# A nanobody against holo-[acyl-carrier-protein] synthase

The target is holo-[acyl-carrier-protein] synthase from Veillonellaceae: MRCGIDIVQISRIEDMSMNHEKSLSRFFTEREIMYCRQRVRGQYASLAGIFAAKEAFFKALGTGFRKGKWTEVEIDHTDMGAPFFVFYGYYNQTAMALSGYMPALSISHDGDYAVAQVVWEIS

The starting nanobody, numbered sequentially rather than by an antibody scheme: QLQLVESGGGLVQAGGSMRLSCAASGTIPDYEVGWHRQAPGKQRELVAKITTSRTGYDDSVKGRFTISRDNTKNTVYLQMNSLKVEDTAVYYCAAVGIGAFSKYYWGQGTQVTVSS

This is the structural model for those sequences.
């Protein structure tokens, strides 16, 4: 069993979006950005939650971000809004090599903070 | 226990097309279903996947391969066009459900061989 948790300041993500727009495409897929933009009052909270989810995943891996791209770790949502991971490239190979189970993901936000937790059965 | 059975593999010339099918013994989980492949001496890699509302493709097959599903038949398809010798591999169907600690289910694989 592995876990990872990360807390991200929402205003930090807002600053990134406004002042370093190119940096968004380094960390977020187009689908993630489009999803967040459709949430009129929660755009930056949703982006912060997604960023926290990626950080929490890298912590659960135990190596942090090394090879590959941040966009290879994508957060998608069910029709009911539950978040889940979609892996590509190097991080798909790495995740599958470590476990036959998908990491479980939960995201929450309140005030200026978003938090994500990963719990992962390793087998 | 969910069982996945691949079919449609075989020998094809470069530039040709092939369609793989993955039949499930029950309802295919809605979280993610897709195709992976393993060439000799390489690790198993993602080819294409469908999540609850989206498709995704590895860059090496983008524009050439199309994944689709037919929920009435519990079947997932991979249409492979403009095949190249480097597409030669065993192709595996995989599925995983929504929920904490969801486990991947894998098929037995089907061989695709692309000759020059």
């Amino acid at each position: 069993m592995r876990c990872g948790i990360d807390i991200v300041q929402i205003s930090r993500i807002e600053d990134m979006s406004m002042n370093h727009e190119k940096s968004l495409s380094r960390f977020f897929t187009e689908r993630e950005i489009m999803y967040c933009r459709q949430r009129v009052r929660g755009q930056y909270a949703s982006l912060a939650g997604i960023f926290a989810a990626k950080e929490a995943f890298f912590k659960a891996l135990g190596t942090g971000f090394r090879k590959g791209k941040w966009t290879e770790v994508e957060i998608d949502h069910t029709d009911m809004g539950a978040p889940f991971f979609v892996f590509y490239g190097y991080y798909n190979q790495t995740a599958m090599a470590l476990s036959g189970y998908m990491p479980a993901l939960s995201i929450s936000h309140d005030g200026d903070y978003a938090v994500a937790q990963v719990v992962w059965e390793i087998s | 226990q969910l069982q996945l059975v691949e079919s449609g593999g075989g020998l094809v010339q470069a530039g040709g097309s092939m369609r793989l099918s993955c039949a499930a013994s029950g309802t295919i989980p809605d979280y993610e279903v897709g195709w992976h492949r393993q060439a000799p001496g390489k690790q198993r890699e993602l080819v294409a996947k469908i999540t609850t509302s989206r498709t995704g493709y590895d860059d090496s097959v983008k524009g050439r391969f199309t994944i689709s599903r037919d929920n009435t038949k519990n079947t997932v398809y991979l249409q492979m066009n403009s095949l190249k010798v480097e597409d030669t591999a065993v192709y595996y169907c995989a599925a995983v459900g929504i929920g904490a600690f969801s486990k991947y289910y894998w098929g037995q694989g089907t061989q695709v061989t692309v000759s020059s």

All structures and outcomes here are predicted by a model, not measured, and real binding may differ.

## The CDR2 loop

The first mutant, p.Thr52His, is predicted to be neutral, so the starting design remains the baseline. The binder's Thr52 has no steady partner, whereas histidine rests against target Thr78 and Phe84 and hydrogen-bonds to Asp79, including its backbone. Binder Leu46 and Lys49 meanwhile lose contact with target Tyr88 and Val86, respectively, which may cancel the gain.

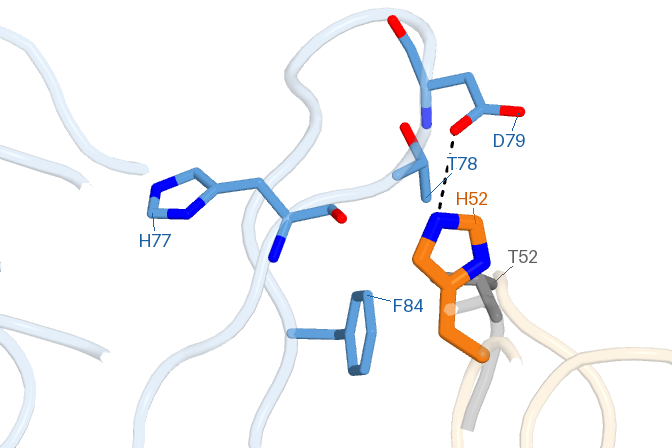
The p.Thr52His change (old side chain gray, new orange) beside target Thr78, Asp79 and Phe84 (blue). In every panel, a dashed line is a polar contact in that particular model; the text follows the consensus of the predictions, so the two can differ.

With p.Arg54Asp, the nanobody is predicted to bind more weakly, and the change is dropped. Binder Arg54 forms a salt bridge with target Asp76 while lying against the like-charged Arg31. The aspartate cannot be placed reliably, but it would give up that bridge and might repel Asp76.

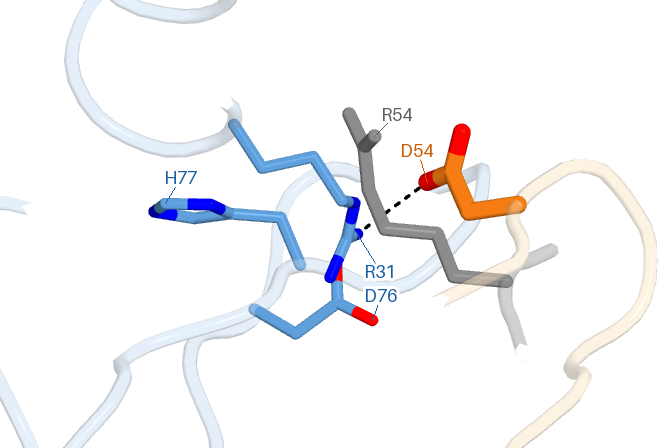
The p.Arg54Asp change near target Arg31, Asp76 and His77.

## CDR3 and the target's surface around Met102

The mutant p.Tyr104Ile ranks better and becomes the baseline. Both residues touch target Met96 and Met102 and make a backbone hydrogen bond to Gly100. Isoleucine also nestles against target Gly100 and Tyr101, suggesting that its compact, branched shape suits this loop.

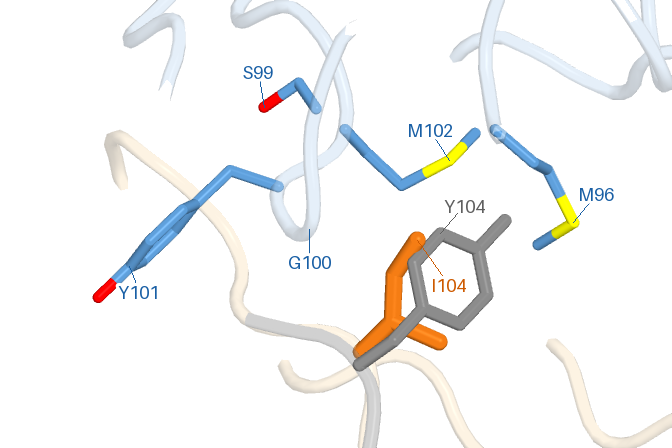
The p.Tyr104Ile change with target Met96 and Ser99 through Met102.

Next, p.Thr51Tyr + p.Ile98Val + p.Phe101Gly is predicted to bind more tightly, and all three changes are kept. Binder Thr51 only grazes target Asp76 and Phe84, but tyrosine lies against Phe84. Binder Val98 meets target Thr78 and Phe84, where isoleucine has no lasting contact. Glycine gives up the phenylalanine's contacts with target Met1 and Val119 and skims Tyr101 through Ala104. Better burial of the target's Phe84 ring is a plausible reason, though no single change can take the credit.

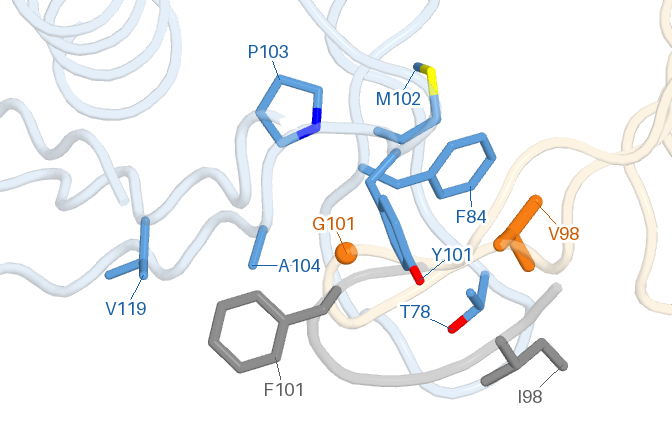
The p.Ile98Val + p.Phe101Gly changes with target Thr78, Phe84, Tyr101 through Ala104, and Val119.

The change p.Ser102Gly is predicted to be beneficial and joins the baseline. Its backbone hydrogen bond to target Met102 persists, and the binder's framework Trp106 gains contact with target Met96. The local contacts do not explain the gain; perhaps glycine's flexibility lets CDR3 settle more comfortably.

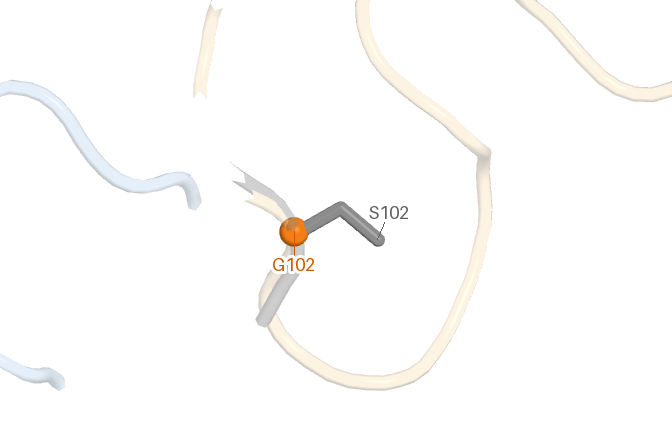
The p.Ser102Gly change, with no target residue near enough to draw.

The combination p.Val96Ala + p.Gly99Arg + p.Gly101Ala ranks about level with the baseline and is set aside. Shortening binder Val96 loosens its contact with target Met102, while the new methyl group of binder Ala101 reaches target Ala104. Arginine finds no stable partner where glycine brushes target Phe84 and Pro103. Small gains and losses may balance.

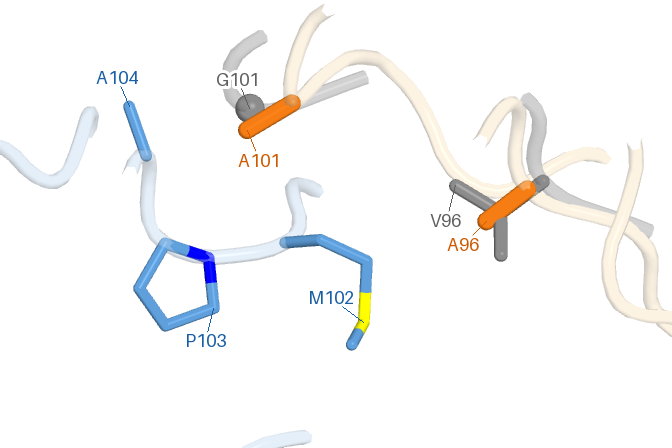
The p.Val96Ala + p.Gly101Ala changes beside target Met102, Pro103 and Ala104.

By the score, p.Lys103Trp + p.Ile104Lys is far inferior, and it is discarded. In the baseline, binder Lys103 lies along target Tyr101, and binder Ile104 covers target Gly100 through Met102. Neither replacement has a dependable modelled position. A bulky ring and a charge on a largely nonpolar patch could each be disruptive.

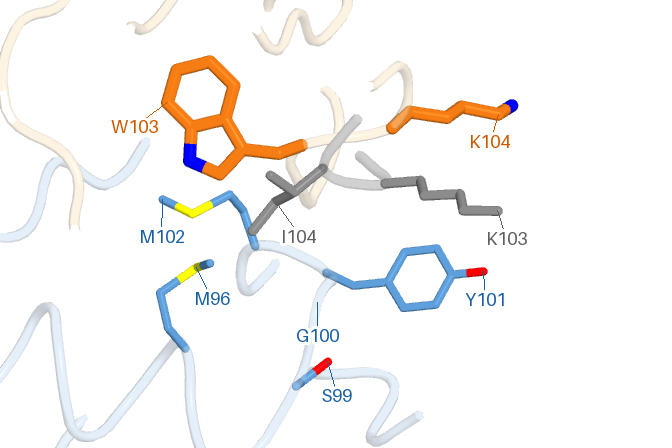
The p.Lys103Trp + p.Ile104Lys changes near target Met96 and Ser99 through Met102.

The mutant p.Pro29Ile + p.Ala100Pro + p.Ile104Tyr is predicted to be neutral, leaving the baseline in place. Binder position 29 has no steady contact either way, and position 100 still only brushes target Ala104. Tyrosine keeps the backbone bond to target Gly100 and touches Met96, but not Tyr101. It seems tolerable here, although the other changes could mask a cost.

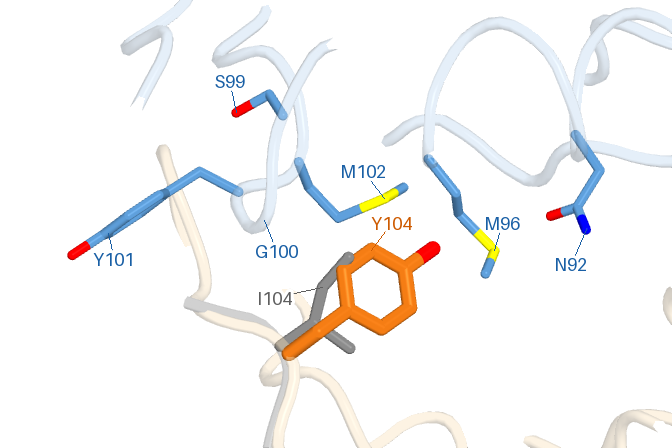
The p.Ile104Tyr change with target Asn92, Met96 and Ser99 through Met102.

## The target's strands and adjoining loops

With p.Glu32Gln + p.Thr52Lys, the design is predicted to bind more tightly, and both changes carry forward. Glutamine keeps the glutamate's contact with target Val86 and adds a hydrogen bond to the Phe85 backbone, plausibly because an amide can donate one. Binder position 52, previously unengaged, now forms a salt bridge with target Asp79. Binder Lys49 also gains a hydrogen bond to target Asn92. Either change, or both, may be responsible.

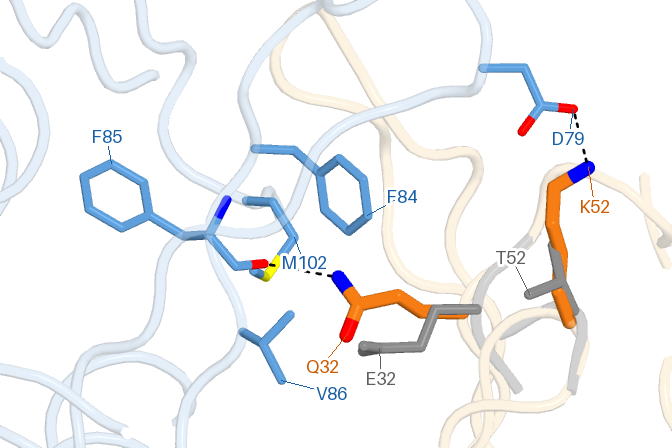
The p.Glu32Gln + p.Thr52Lys changes with target Asp79, Phe84, Phe85 and Val86.

The mutant p.Thr55Asp + p.Gly101Val + p.Gly102Val ranks worse and is not kept. Aspartate loses the backbone hydrogen bond that binder Thr55 makes to target Arg31. Binder Val101 loses glycine's faint contacts, while binder Val102 keeps its backbone bond to target Met102 and leans on that residue too. The lost bond or a stiffer CDR3 may outweigh the added contact.

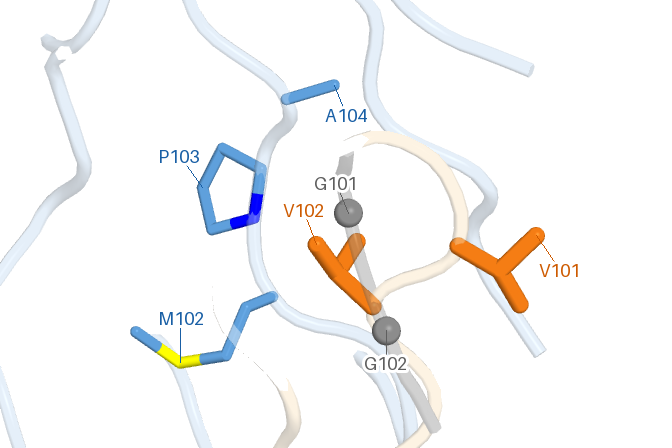
The p.Gly101Val + p.Gly102Val changes beside target Met102, Pro103 and Ala104.

Together, p.Gln32Ile + p.Val98Thr + p.Ile104Gln are predicted to be strongly deleterious, so the baseline stands. Binder Ile32 touches target Phe84, but its side chain cannot hydrogen-bond to Phe85. Threonine retains valine's contacts with target Thr78 and Phe84. Binder Gln104 keeps only its backbone bond, losing the packing against target Met96 and Gly100 through Met102. Binder Lys49 also loses its hydrogen bonds to target Phe87 and Asn92. Mismatched polarity at several sites probably contributes.

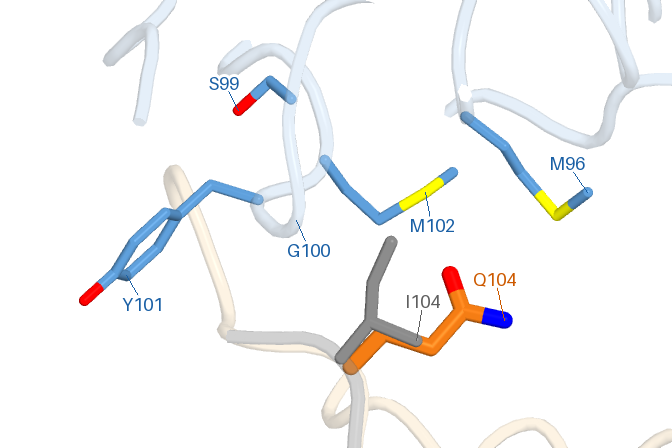
The p.Ile104Gln change near target Met96 and Ser99 through Met102.

The pair p.Tyr51Leu + p.Ile104Leu ranks far worse and is rejected. Binder Leu51 still meets target Phe84. Binder Leu104 stays on target Met96 and Gly100 but leaves Tyr101 and Met102, and the hydrogen bonds to target Asn92 and Arg31 disappear elsewhere. Shape appears to matter beyond hydrophobicity, though the two changes cannot be separated.

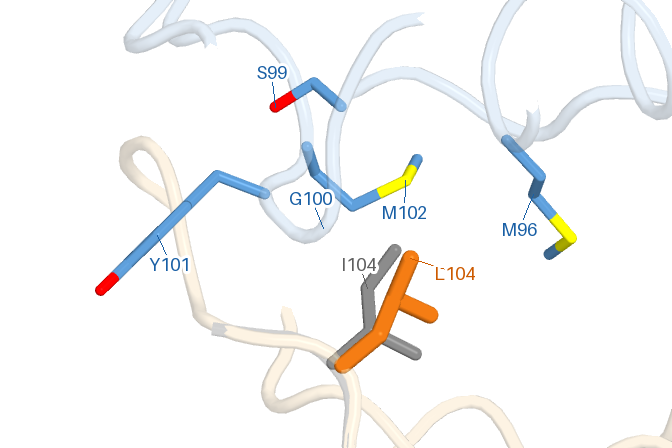
The p.Ile104Leu change with target Met96 and Ser99 through Met102.

For p.Lys49Met + p.Lys103Asp, binding is predicted to be much weaker, and both lysines stay. Methionine touches target Val86 but cannot replace the lysine's hydrogen bonds to Asn92 and the Phe87 backbone. Binder Asp103 still contacts target Tyr101, while neighbouring binder Ile104 no longer does. Either site could account for the loss.

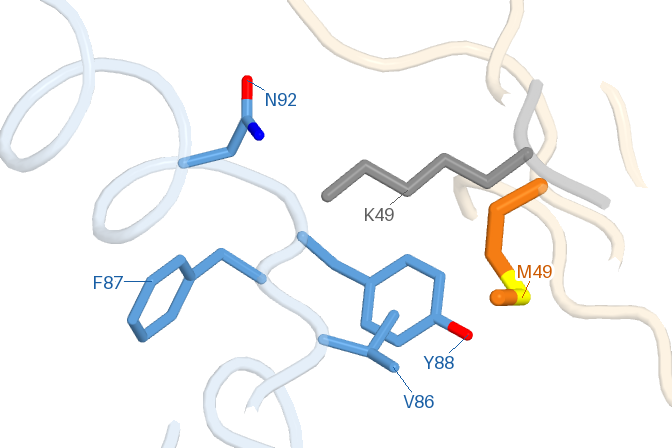
The p.Lys49Met change among target Val86, Phe87, Tyr88 and Asn92.

## Around target Asp76

The single change p.Arg54Ala is inferior by the score and is dropped. Alanine scarcely reaches target Arg31 or Asp76, so the salt bridge goes, along with the hydrogen bonds from binder Lys49 to target Asn92 and binder Thr55 to target Arg31. As with aspartate here, the result suggests that arginine's contacts are worth the nearby like charge.

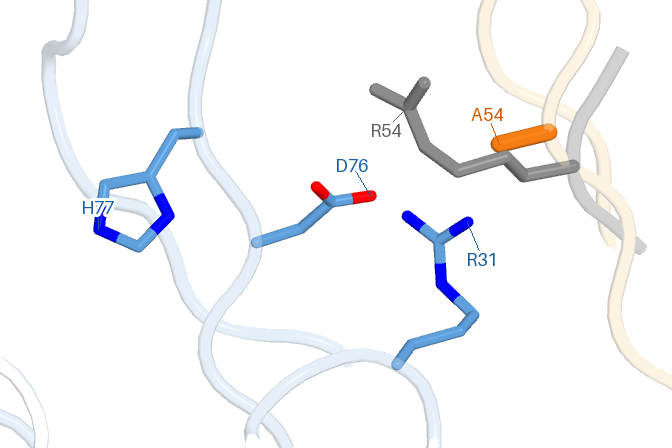
The p.Arg54Ala change beside target Arg31, Asp76 and His77.

The mutant p.Arg54Leu + p.Gly101Ala is predicted to bind much more weakly and is not retained. Leucine only grazes target His77, and alanine, like glycine, makes just faint contacts. Binder Lys49 takes over the salt bridge to target Asp76 but leaves Phe87 and Asn92, and binder Gln32 loses its bond to target Phe85. This may reflect a wider shift of the interface.

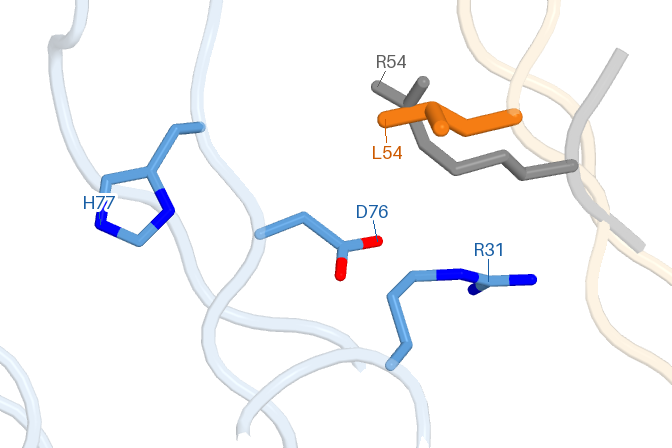
The p.Arg54Leu change near target Arg31, Asp76 and His77.

Combining p.Gln32Tyr + p.Tyr51Ser is predicted to be highly deleterious, and neither is kept. Binder Tyr32 still touches target Val86 but lacks the bond to Phe85. Serine trades contact with target Phe84 for a hydrogen bond to Asp76, and binder Lys49 again swaps its hydrogen bonds for a bridge to that aspartate. The new polar contacts apparently do not repay the losses.

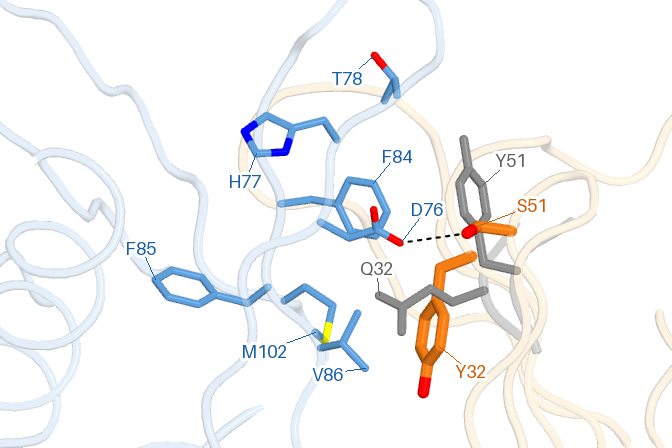
The p.Gln32Tyr + p.Tyr51Ser changes with target Asp76, Phe84, Phe85 and Val86.

## Target Tyr101 and Phe84

Alone, p.Lys103Asp ranks far worse, so lysine remains. Both side chains touch target Tyr101, and that contact does not explain the result. Farther away, binder Gln32 and Lys49 lose their hydrogen bonds, hinting that the shorter, oppositely charged residue alters how the nanobody sits. This change could suffice to explain the earlier result with p.Lys49Met.

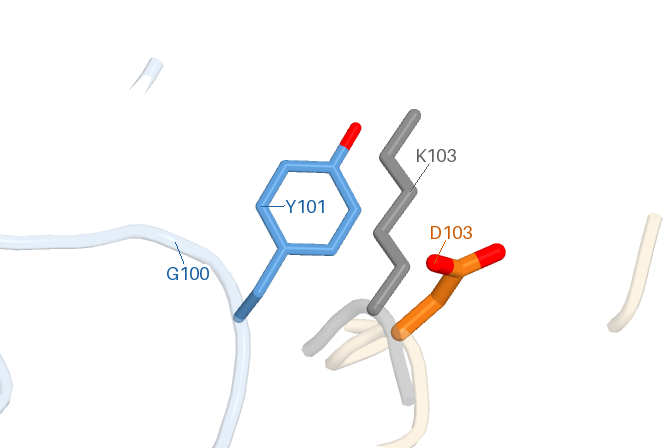
The p.Lys103Asp change beside target Gly100 and Tyr101.

With p.Val98Leu, the nanobody is predicted to bind more weakly, and valine stays. Both residues meet target Thr78 and Phe84, so the contacts offer no explanation. Since isoleucine had no steady contact here either, the smaller valine may simply fit better.

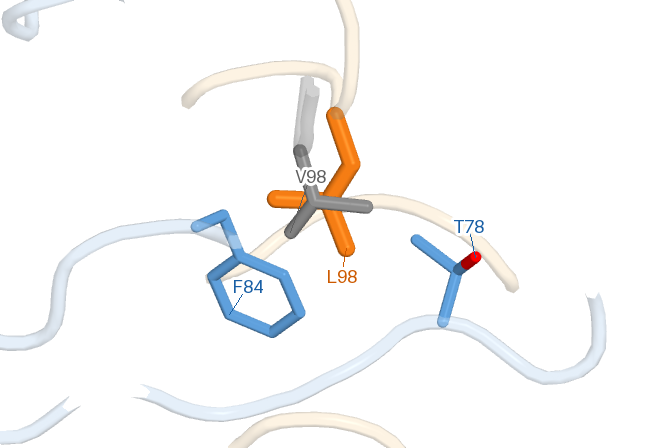
The p.Val98Leu change against target Thr78 and Phe84.

The mutant p.Tyr51Leu + p.Lys103Leu + p.Ile104Tyr is far inferior by the score and is discarded. The leucines preserve contact with target Phe84 and Tyr101, respectively. Binder Tyr104 keeps its backbone bond but rests only on target Met102, and the hydrogen bonds to target Asn92 and Arg31 vanish. Both mutants containing p.Tyr51Leu lose these bonds, which casts suspicion on that change without isolating it.

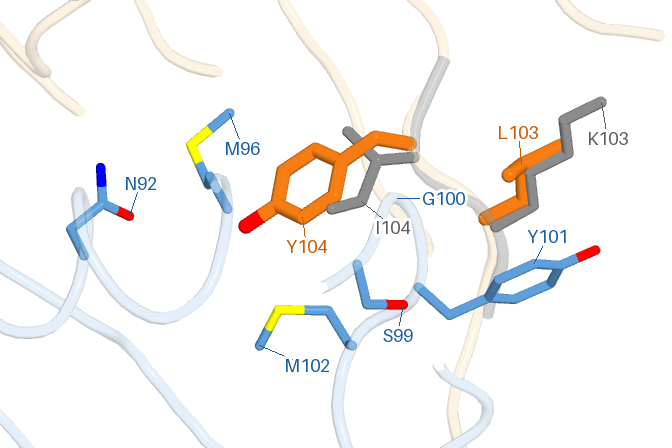
The p.Lys103Leu + p.Ile104Tyr changes with target Asn92, Met96 and Ser99 through Met102.

## The whole interface

The best design carries p.Glu32Gln + p.Thr51Tyr + p.Thr52Lys + p.Ile98Val + p.Phe101Gly + p.Ser102Gly + p.Tyr104Ile. It ranks far better than the start, and its interface is predicted with confidence.

Its sequence is: QLQLVESGGGLVQAGGSMRLSCAASGTIPDYQVGWHRQAPGKQRELVAKIYKSRTGYDDSVKGRFTISRDNTKNTVYLQMNSLKVEDTAVYYCAAVGVGAGGKIYWGQGTQVTVSS

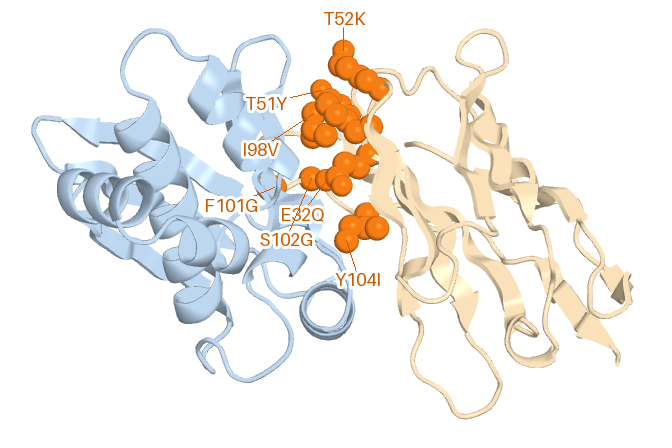
The final complex, with the target pale blue, the binder pale orange and side chains that differ from the start as orange spheres.

The predictions favor a CDR3 that pairs its backbone with target Gly100 and Met102. On the binder, that means glycine at 102, lysine at 103 and the branched, nonpolar isoleucine at 104, with Val96 against target Met102. They also favor covering target Phe84 with binder Tyr51 and Val98, which arrived together with Gly101.

The preferred polar contacts join binder Arg54 to target Asp76, binder Lys52 to target Asp79, binder Gln32 to the target's Phe85 backbone, and binder Lys49 to target Asn92 and the Phe87 backbone. Of these, only Arg54 is supported by single changes.

In the binder, the predictions argue against losing Arg54, placing aspartate at 103 or enlarging Val98 to leucine. Combined changes also caution against polar residues at 104, smaller replacements for Tyr51, and anything that pulls Gln32 or Lys49 from their hydrogen-bond partners.